Scientist: The binder covers a surface of the iron-sulfur cluster assembly enzyme ISCU made of a helical stretch near the amino terminus, a sheet bearing hydrophobic side chains and lysines, and the adjoining loops.

The target sequence is: MAAAGAGRLRRAASALLLRSPRLPARELSAPARLYHKKVVDHYENPRNVGSLDKTSKNVGTGLVGAPACGDVMKLQIQVDEKGKIVDARFKTFGCGSAIASSSLATEWVKGKTVEEALTIKNTDIAKELCLPPVKLHCSMLAEDAIKAALADYKLKQESTKGEAEKEKK

The starting design, an 80-residue minibinder, is: GQEEEDAALLKEYLAAEVRELAANPNADEEDWFELMRDFLEAARGLRPYWIRRIIREIMREIPMPPSGRKMFRYVIESLQ

The predicted pose of the binder on its target:
């Protein structure tokens, strides 16, 4: 049997979406009673979803998870030659608060320098999204994701810079 | 019914992707994260019961490296 059956999840997802009318975003209309409107907005209209090339020297990647709740966030930043974050992308699975926290985090880091992005705190994220106490760990995970992405970026720069400098003054 | 048939089909596709990724010596934790993200997108129409069942059956039936098993466990936990 030939390997021509590259039946991937993406192709299966398309077929299933067409055949199965999902119980769908209608459940999400109820979240106005469960989540603040900003969380609902970010959940339904997530910003900056996607991926960047993690092998690029100017891209930092953070992949962080919370084992107790199962939330996992990937956040990536692209930094220009001036040290400014010019693109940020995320993918997350977990609760609505986790998705909203990572979505907001990508919005807030864009346009900032690496140093400025390091000052973003989970408490700022939680306040903006009006997270209830039981969901504060989602904003903590988002801060961790930002820091992991920035740390990965800095490590790449230090390695490249050390090689390029060759000799101290 | 239909949900069970959709779950069986989705399991079949996930199993194929898992076997392919588990056989890739260059796969890392991010690749397993991406696979699970794609699966959860495809499974949006299923109740969590069926999603957990698919994941548990795959973990039982198909060998995978620790990074894959870890990511599958995250997904099960996220559905609680």

Colleague: All the structures and binding effects we discuss are inferred by computation, not measured. Each mutant is made from and compared with the baseline, the best design so far.

Scientist: In the binder's second helix, Phe33 rests against target Leu63, Val72, Lys74, Lys91 and Phe93. What does phenylalanine 33 to glutamine do to target engagement?

Colleague: Engagement is predicted to be far weaker, with no reliable bound pose. A flexible, polar glutamine probably cannot replace a ring lying across hydrophobic groups and lysine stems.

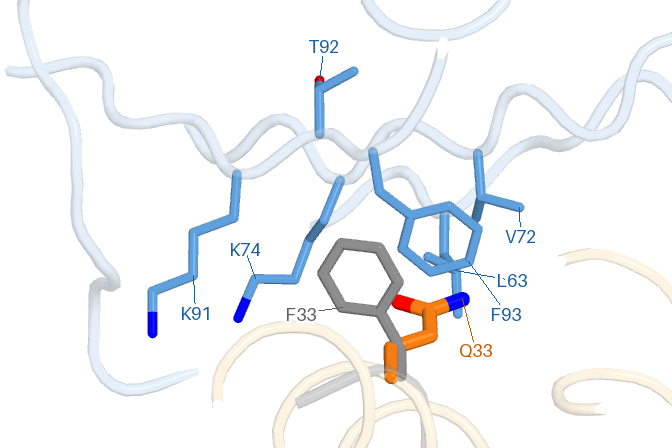
Phenylalanine 33 to glutamine, overlaid on the baseline pose, with the old side chain gray, the new one orange, and target residues including Leu63, Val72 and Phe93 blue. Dashes in these pictures mark polar contacts in a single prediction; the text follows the consensus of the predictions, so the two can differ.

Scientist: Binder Leu14 only grazes target Leu9, while binder Glu34 forms salt bridges with target Lys74 and Lys91. Does leucine 14 to tryptophan, with glutamate 34 to threonine, reduce affinity?

Colleague: Yes, predicted affinity drops sharply, and the binder's placement becomes uncertain. Lost charge pairing could be responsible, but so could the bulky tryptophan.

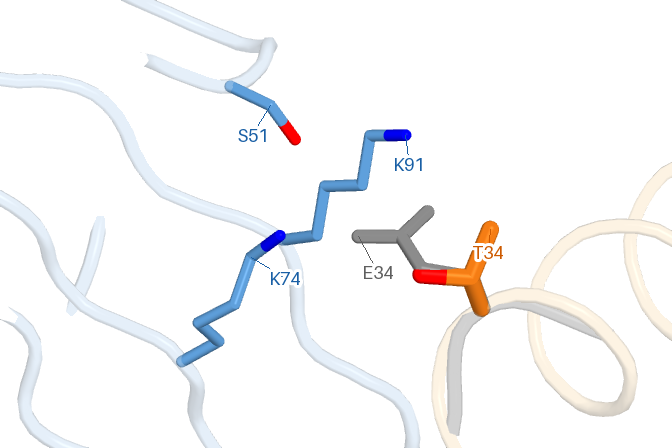
Glutamate 34 to threonine, overlaid on the baseline pose near target Lys74 and Lys91.

Scientist: Binder Arg37 touches target Phe93. Tyr74, in the binder's fourth helix, covers target Gly65, Ala66, Pro67, Gly70, Val72 and Phe93. Would a mutant with arginine 37 to glutamate and tyrosine 74 to glutamate bind more weakly or more strongly?

Colleague: Much more weakly, the predictions suggest, and no convincing complex emerges. Putting a charge on the largely nonpolar patch beneath the tyrosine seems costly, though the two effects cannot be separated.

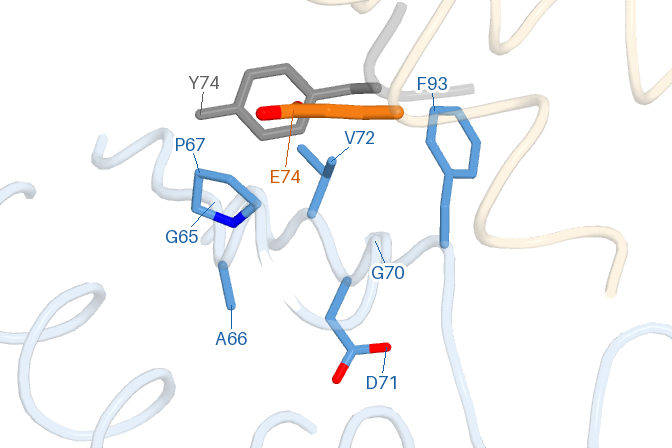
Tyrosine 74 to glutamate, with target Pro67, Val72 and Phe93.

Scientist: Binder Glu30 pairs with target Lys54 and Lys74, and binder Glu77 lies against target Ala68, Cys69 and Gly70. How do you rate glutamate 30 to alanine together with glutamate 77 to leucine?

Colleague: Very harmful to modelled binding, leaving no dependable pose. Alanine cannot form salt bridges with the lysines, which is a plausible cause, although the leucine may contribute.

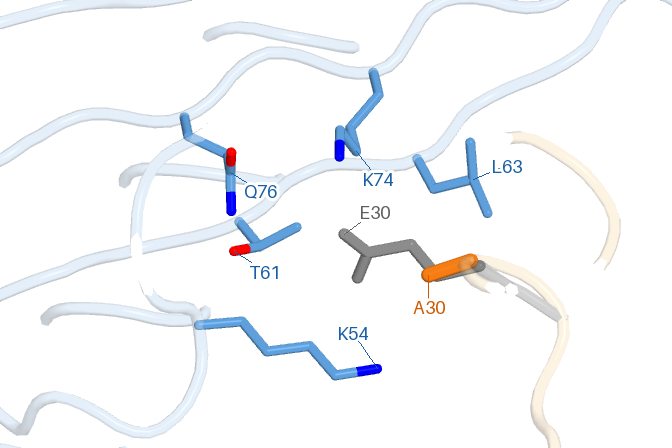
Glutamate 30 to alanine, overlaid on the baseline pose near target Lys54 and Lys74.

Scientist: Back at binder Glu34, the partner of target Lys74 and Lys91, what do you predict for glutamate 34 to tryptophan alone?

Colleague: Probably far weaker engagement, as the computed complex has no settled arrangement. This isolates position 34, where a large neutral ring presumably forfeits the salt bridges and may crowd the lysines.

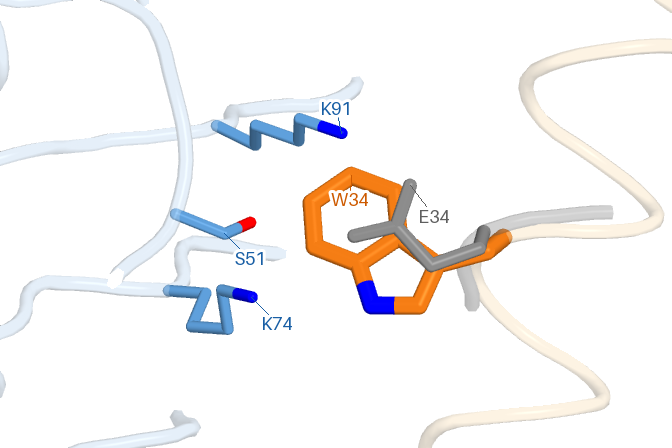
Glutamate 34 to tryptophan, with target Ser51, Lys74 and Lys91.

Scientist: Binder Tyr74 spans the target from the Pro67 loop to Phe93. Does tyrosine 74 to phenylalanine lower affinity?

Colleague: Yes, computed affinity falls steeply. Only the hydroxyl is removed, so a polar tip may matter. But the mutant has no trustworthy pose, and the tyrosine's packing contacts do not explain so large a loss.

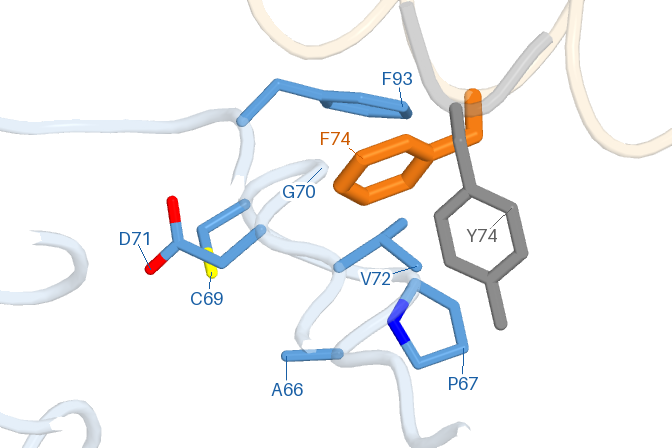
Tyrosine 74 to phenylalanine, overlaid on the baseline pose near target Pro67, Asp71 and Phe93.

Scientist: Glutamate 30 to tyrosine replaces the binder's acid between target Lys54 and Lys74. Would that bind more weakly or more strongly than the baseline?

Colleague: Far more weakly, by prediction, with no clear docking position. The lysines apparently favor a compact negative group over an aromatic ring, which also fits the earlier mutant containing alanine here.

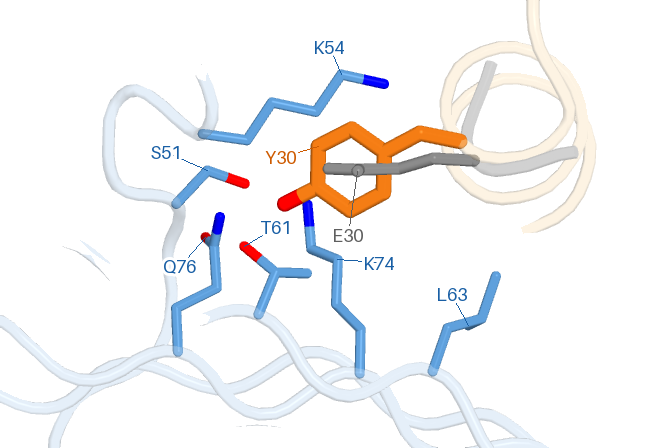
Glutamate 30 to tyrosine, overlaid on the baseline pose near target Lys54, Leu63 and Lys74.

Scientist: Binder Glu77 sits against target Ala68, Cys69 and Gly70. How do you rate glutamate 77 to lysine?

Colleague: Beneficial to predicted binding, so this becomes the baseline. Lysine touches the same residues, while elsewhere binder Glu17 gains contact with target Gly5, and binder Arg44 with target Leu17. A positive charge may better suit the neighborhood of target Asp71, but no new salt bridge appears to support that idea.

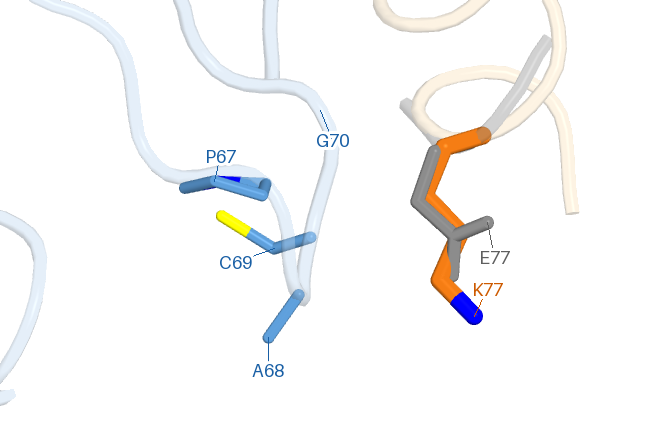
Glutamate 77 to lysine, with target Ala68, Cys69 and Gly70.

Scientist: On this baseline, binder Tyr74 still covers target Gly65 through Pro67, plus Gly70, Val72 and Phe93. What follows from tyrosine 74 to glutamine?

Colleague: Weaker engagement is expected. Glutamine keeps target Gly70, Val72 and Phe93 but loses Gly65, Ala66 and Pro67. Taken with the phenylalanine result, this suggests that the site favors both tyrosine's broad ring and its hydroxyl.

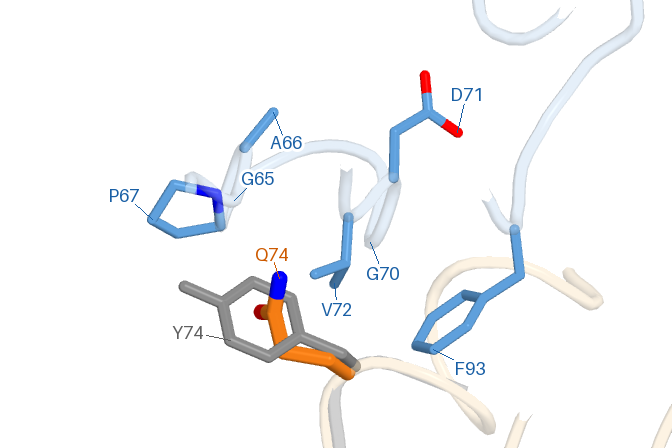
Tyrosine 74 to glutamine, with target Gly65, Ala66, Pro67 and Val72.

Scientist: Binder Glu30 bridges target Lys54 and Lys74, and binder Leu40 leans on target Phe93. Does glutamate 30 to aspartate, with leucine 40 to valine, reduce affinity?

Colleague: No, predicted affinity seems steady, and the baseline stays. Aspartate preserves the salt bridges. Valine loses steady contact with the target, but binder Met36 now meets target Phe93 and binder Arg37 meets target Lys91, perhaps compensating.

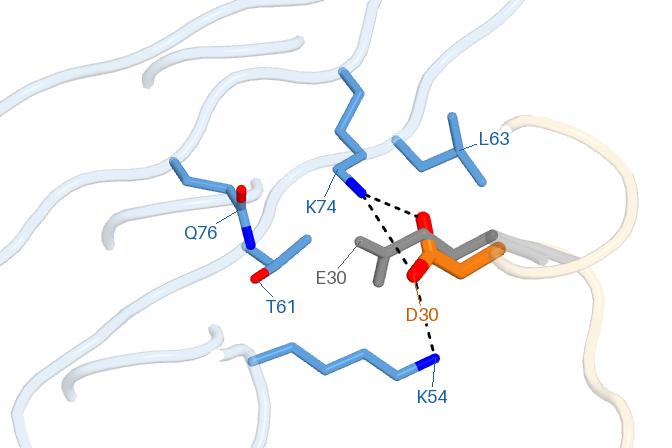
Glutamate 30 to aspartate, with target Lys54 and Lys74.

Scientist: In the binder's first helix, Glu17 touches target Gly5 and Leu9 and forms a salt bridge with Arg8. Binder Met71 contacts target Val72 and Phe93. Would glutamate 17 to valine plus methionine 71 to valine weaken binding or strengthen it?

Colleague: Weaken it greatly, according to the predictions, which give no reliable placement. Valine may fall short of the patch methionine reaches, and its branching suits helices poorly. Either substitution could be responsible.

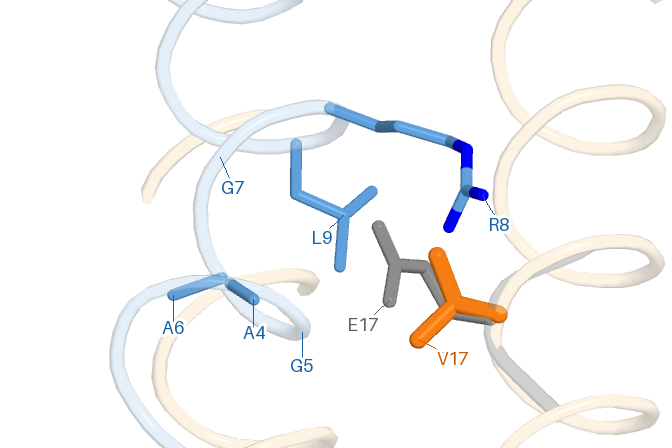
Glutamate 17 to valine, overlaid on the baseline pose near target Gly5, Arg8 and Leu9.

Scientist: Binder Glu34 pairs with target Lys74 and Lys91, while binder Lys77 touches target Ala68 through Gly70. How do you rate glutamate 34 to glutamine with lysine 77 to tyrosine?

Colleague: Most likely very harmful to binding, with the modelled pose left in doubt. Glutamine keeps the size but removes the charge, so the result fits a need for an acid at 34. The tyrosine could also be at fault.

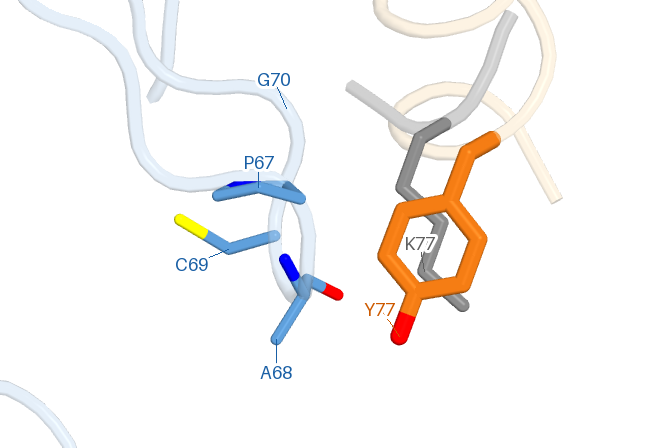
Lysine 77 to tyrosine, overlaid on the baseline pose near target Ala68, Cys69 and Gly70.

Scientist: Binder Asp38 touches target Leu9 and forms a salt bridge with target Arg10. What is the consequence of aspartate 38 to glutamine?

Colleague: Predicted engagement is weaker. Glutamine touches target Ala6 instead. Binder Glu34 also loses its salt bridge to target Lys74 and its packing against Lys91, while binder Arg37 presses close to the like-charged target Lys91. Removing this acid seems to disturb the neighboring charge pairs too.

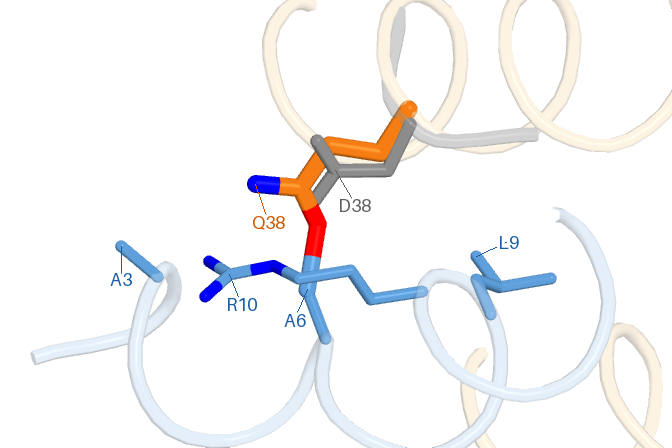
Aspartate 38 to glutamine, with target Ala6, Leu9 and Arg10.

Scientist: Binder Glu17 contacts target Gly5, Arg8 and Leu9, whereas binder Leu79 has no lasting target contact. Does glutamate 17 to serine, with leucine 79 to glutamine, reduce affinity?

Colleague: No, computed affinity increases, and both substitutions join the baseline. Serine gives up the salt bridge but hydrogen-bonds to the backbone of target Gly5, while binder Gln79 stays off the interface. Binder Arg37 gains contact with target Lys91, and binder Arg44 leaves target Leu17. A small hydrogen-bond donor may suit this spot, offering something valine cannot, but neither substitution is tested alone.

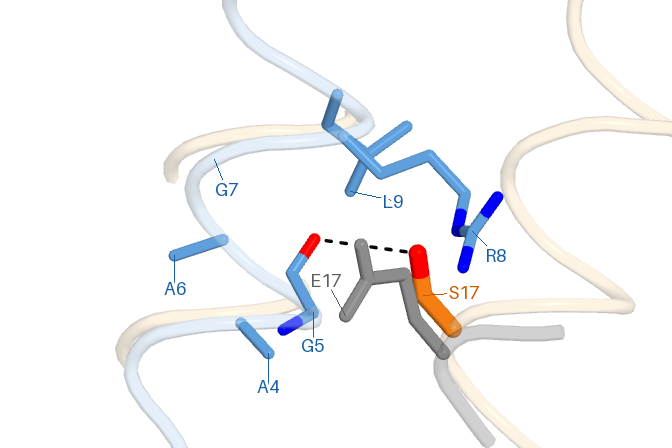
Glutamate 17 to serine, with target Gly5, Arg8 and Leu9.

Scientist: Binder Phe33 still sits among target Leu63, Val72, Lys74, Lys91 and Phe93. Would the phenylalanine 33 to serine mutant bind more weakly or more strongly?

Colleague: It is expected to bind far more weakly, and it finds no convincing pose. Like glutamine, serine probably leaves this hydrophobic patch poorly covered.

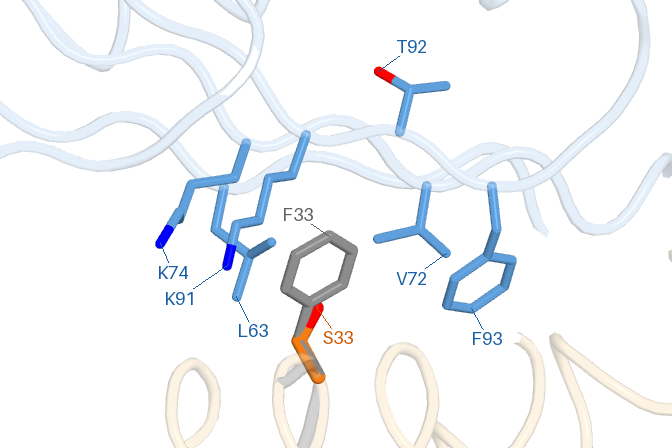
Phenylalanine 33 to serine, overlaid on the baseline pose near target Leu63, Val72 and Phe93.

Scientist: Binder Glu30 pairs with target Lys54 and Lys74, and binder Arg37 now lies against target Lys91. How do you rate glutamate 30 to aspartate with arginine 37 to valine?

Colleague: Beneficial to modelled binding, so both are carried forward. Aspartate retains the salt bridges, and valine only brushes target Lys91 and Phe93. Removing a positive charge beside that lysine may relieve repulsion. The earlier aspartate mutant comes out about even, but it includes another substitution, so valine cannot take sole credit.

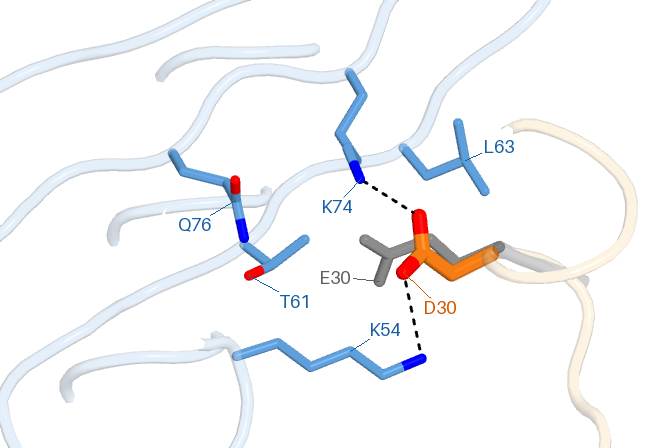
Glutamate 30 to aspartate, with target Lys54, Leu63 and Lys74.

Scientist: Which design comes out best overall?

Colleague: That latest baseline, which is predicted to bind far better than the start, with a confidently modelled interface. It combines glutamate 17 to serine, glutamate 30 to aspartate, arginine 37 to valine, glutamate 77 to lysine and leucine 79 to glutamine.

Its sequence is: GQEEEDAALLKEYLAASVRELAANPNADEDDWFELMVDFLEAARGLRPYWIRRIIREIMREIPMPPSGRKMFRYVIKSQQ

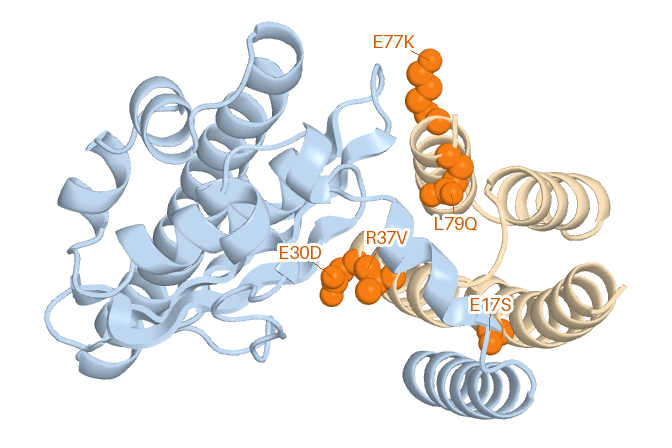
The whole final complex, with the target pale blue, the binder pale orange, and side chains that differ from the start as orange spheres.

Scientist: So what does this target want from a binder?

Colleague: The predictions favor aromatic anchors bordered by acids. Binder Phe33 and Tyr74 cover the sheet around target Val72 and Phe93, with binder Met71 alongside. Glutamate or aspartate at binder position 30 and glutamate at 34 meet the target's lysines, and aspartate at 38 meets target Arg10.

Elsewhere on the binder, they favor lysine at 77, serine at 17 together with glutamine at 79, and valine at 37 together with aspartate at 30. They argue against neutral replacements for the acids at 30, 34 and 38, against smaller polar side chains at 33, and against giving up either the ring or the hydroxyl at 74.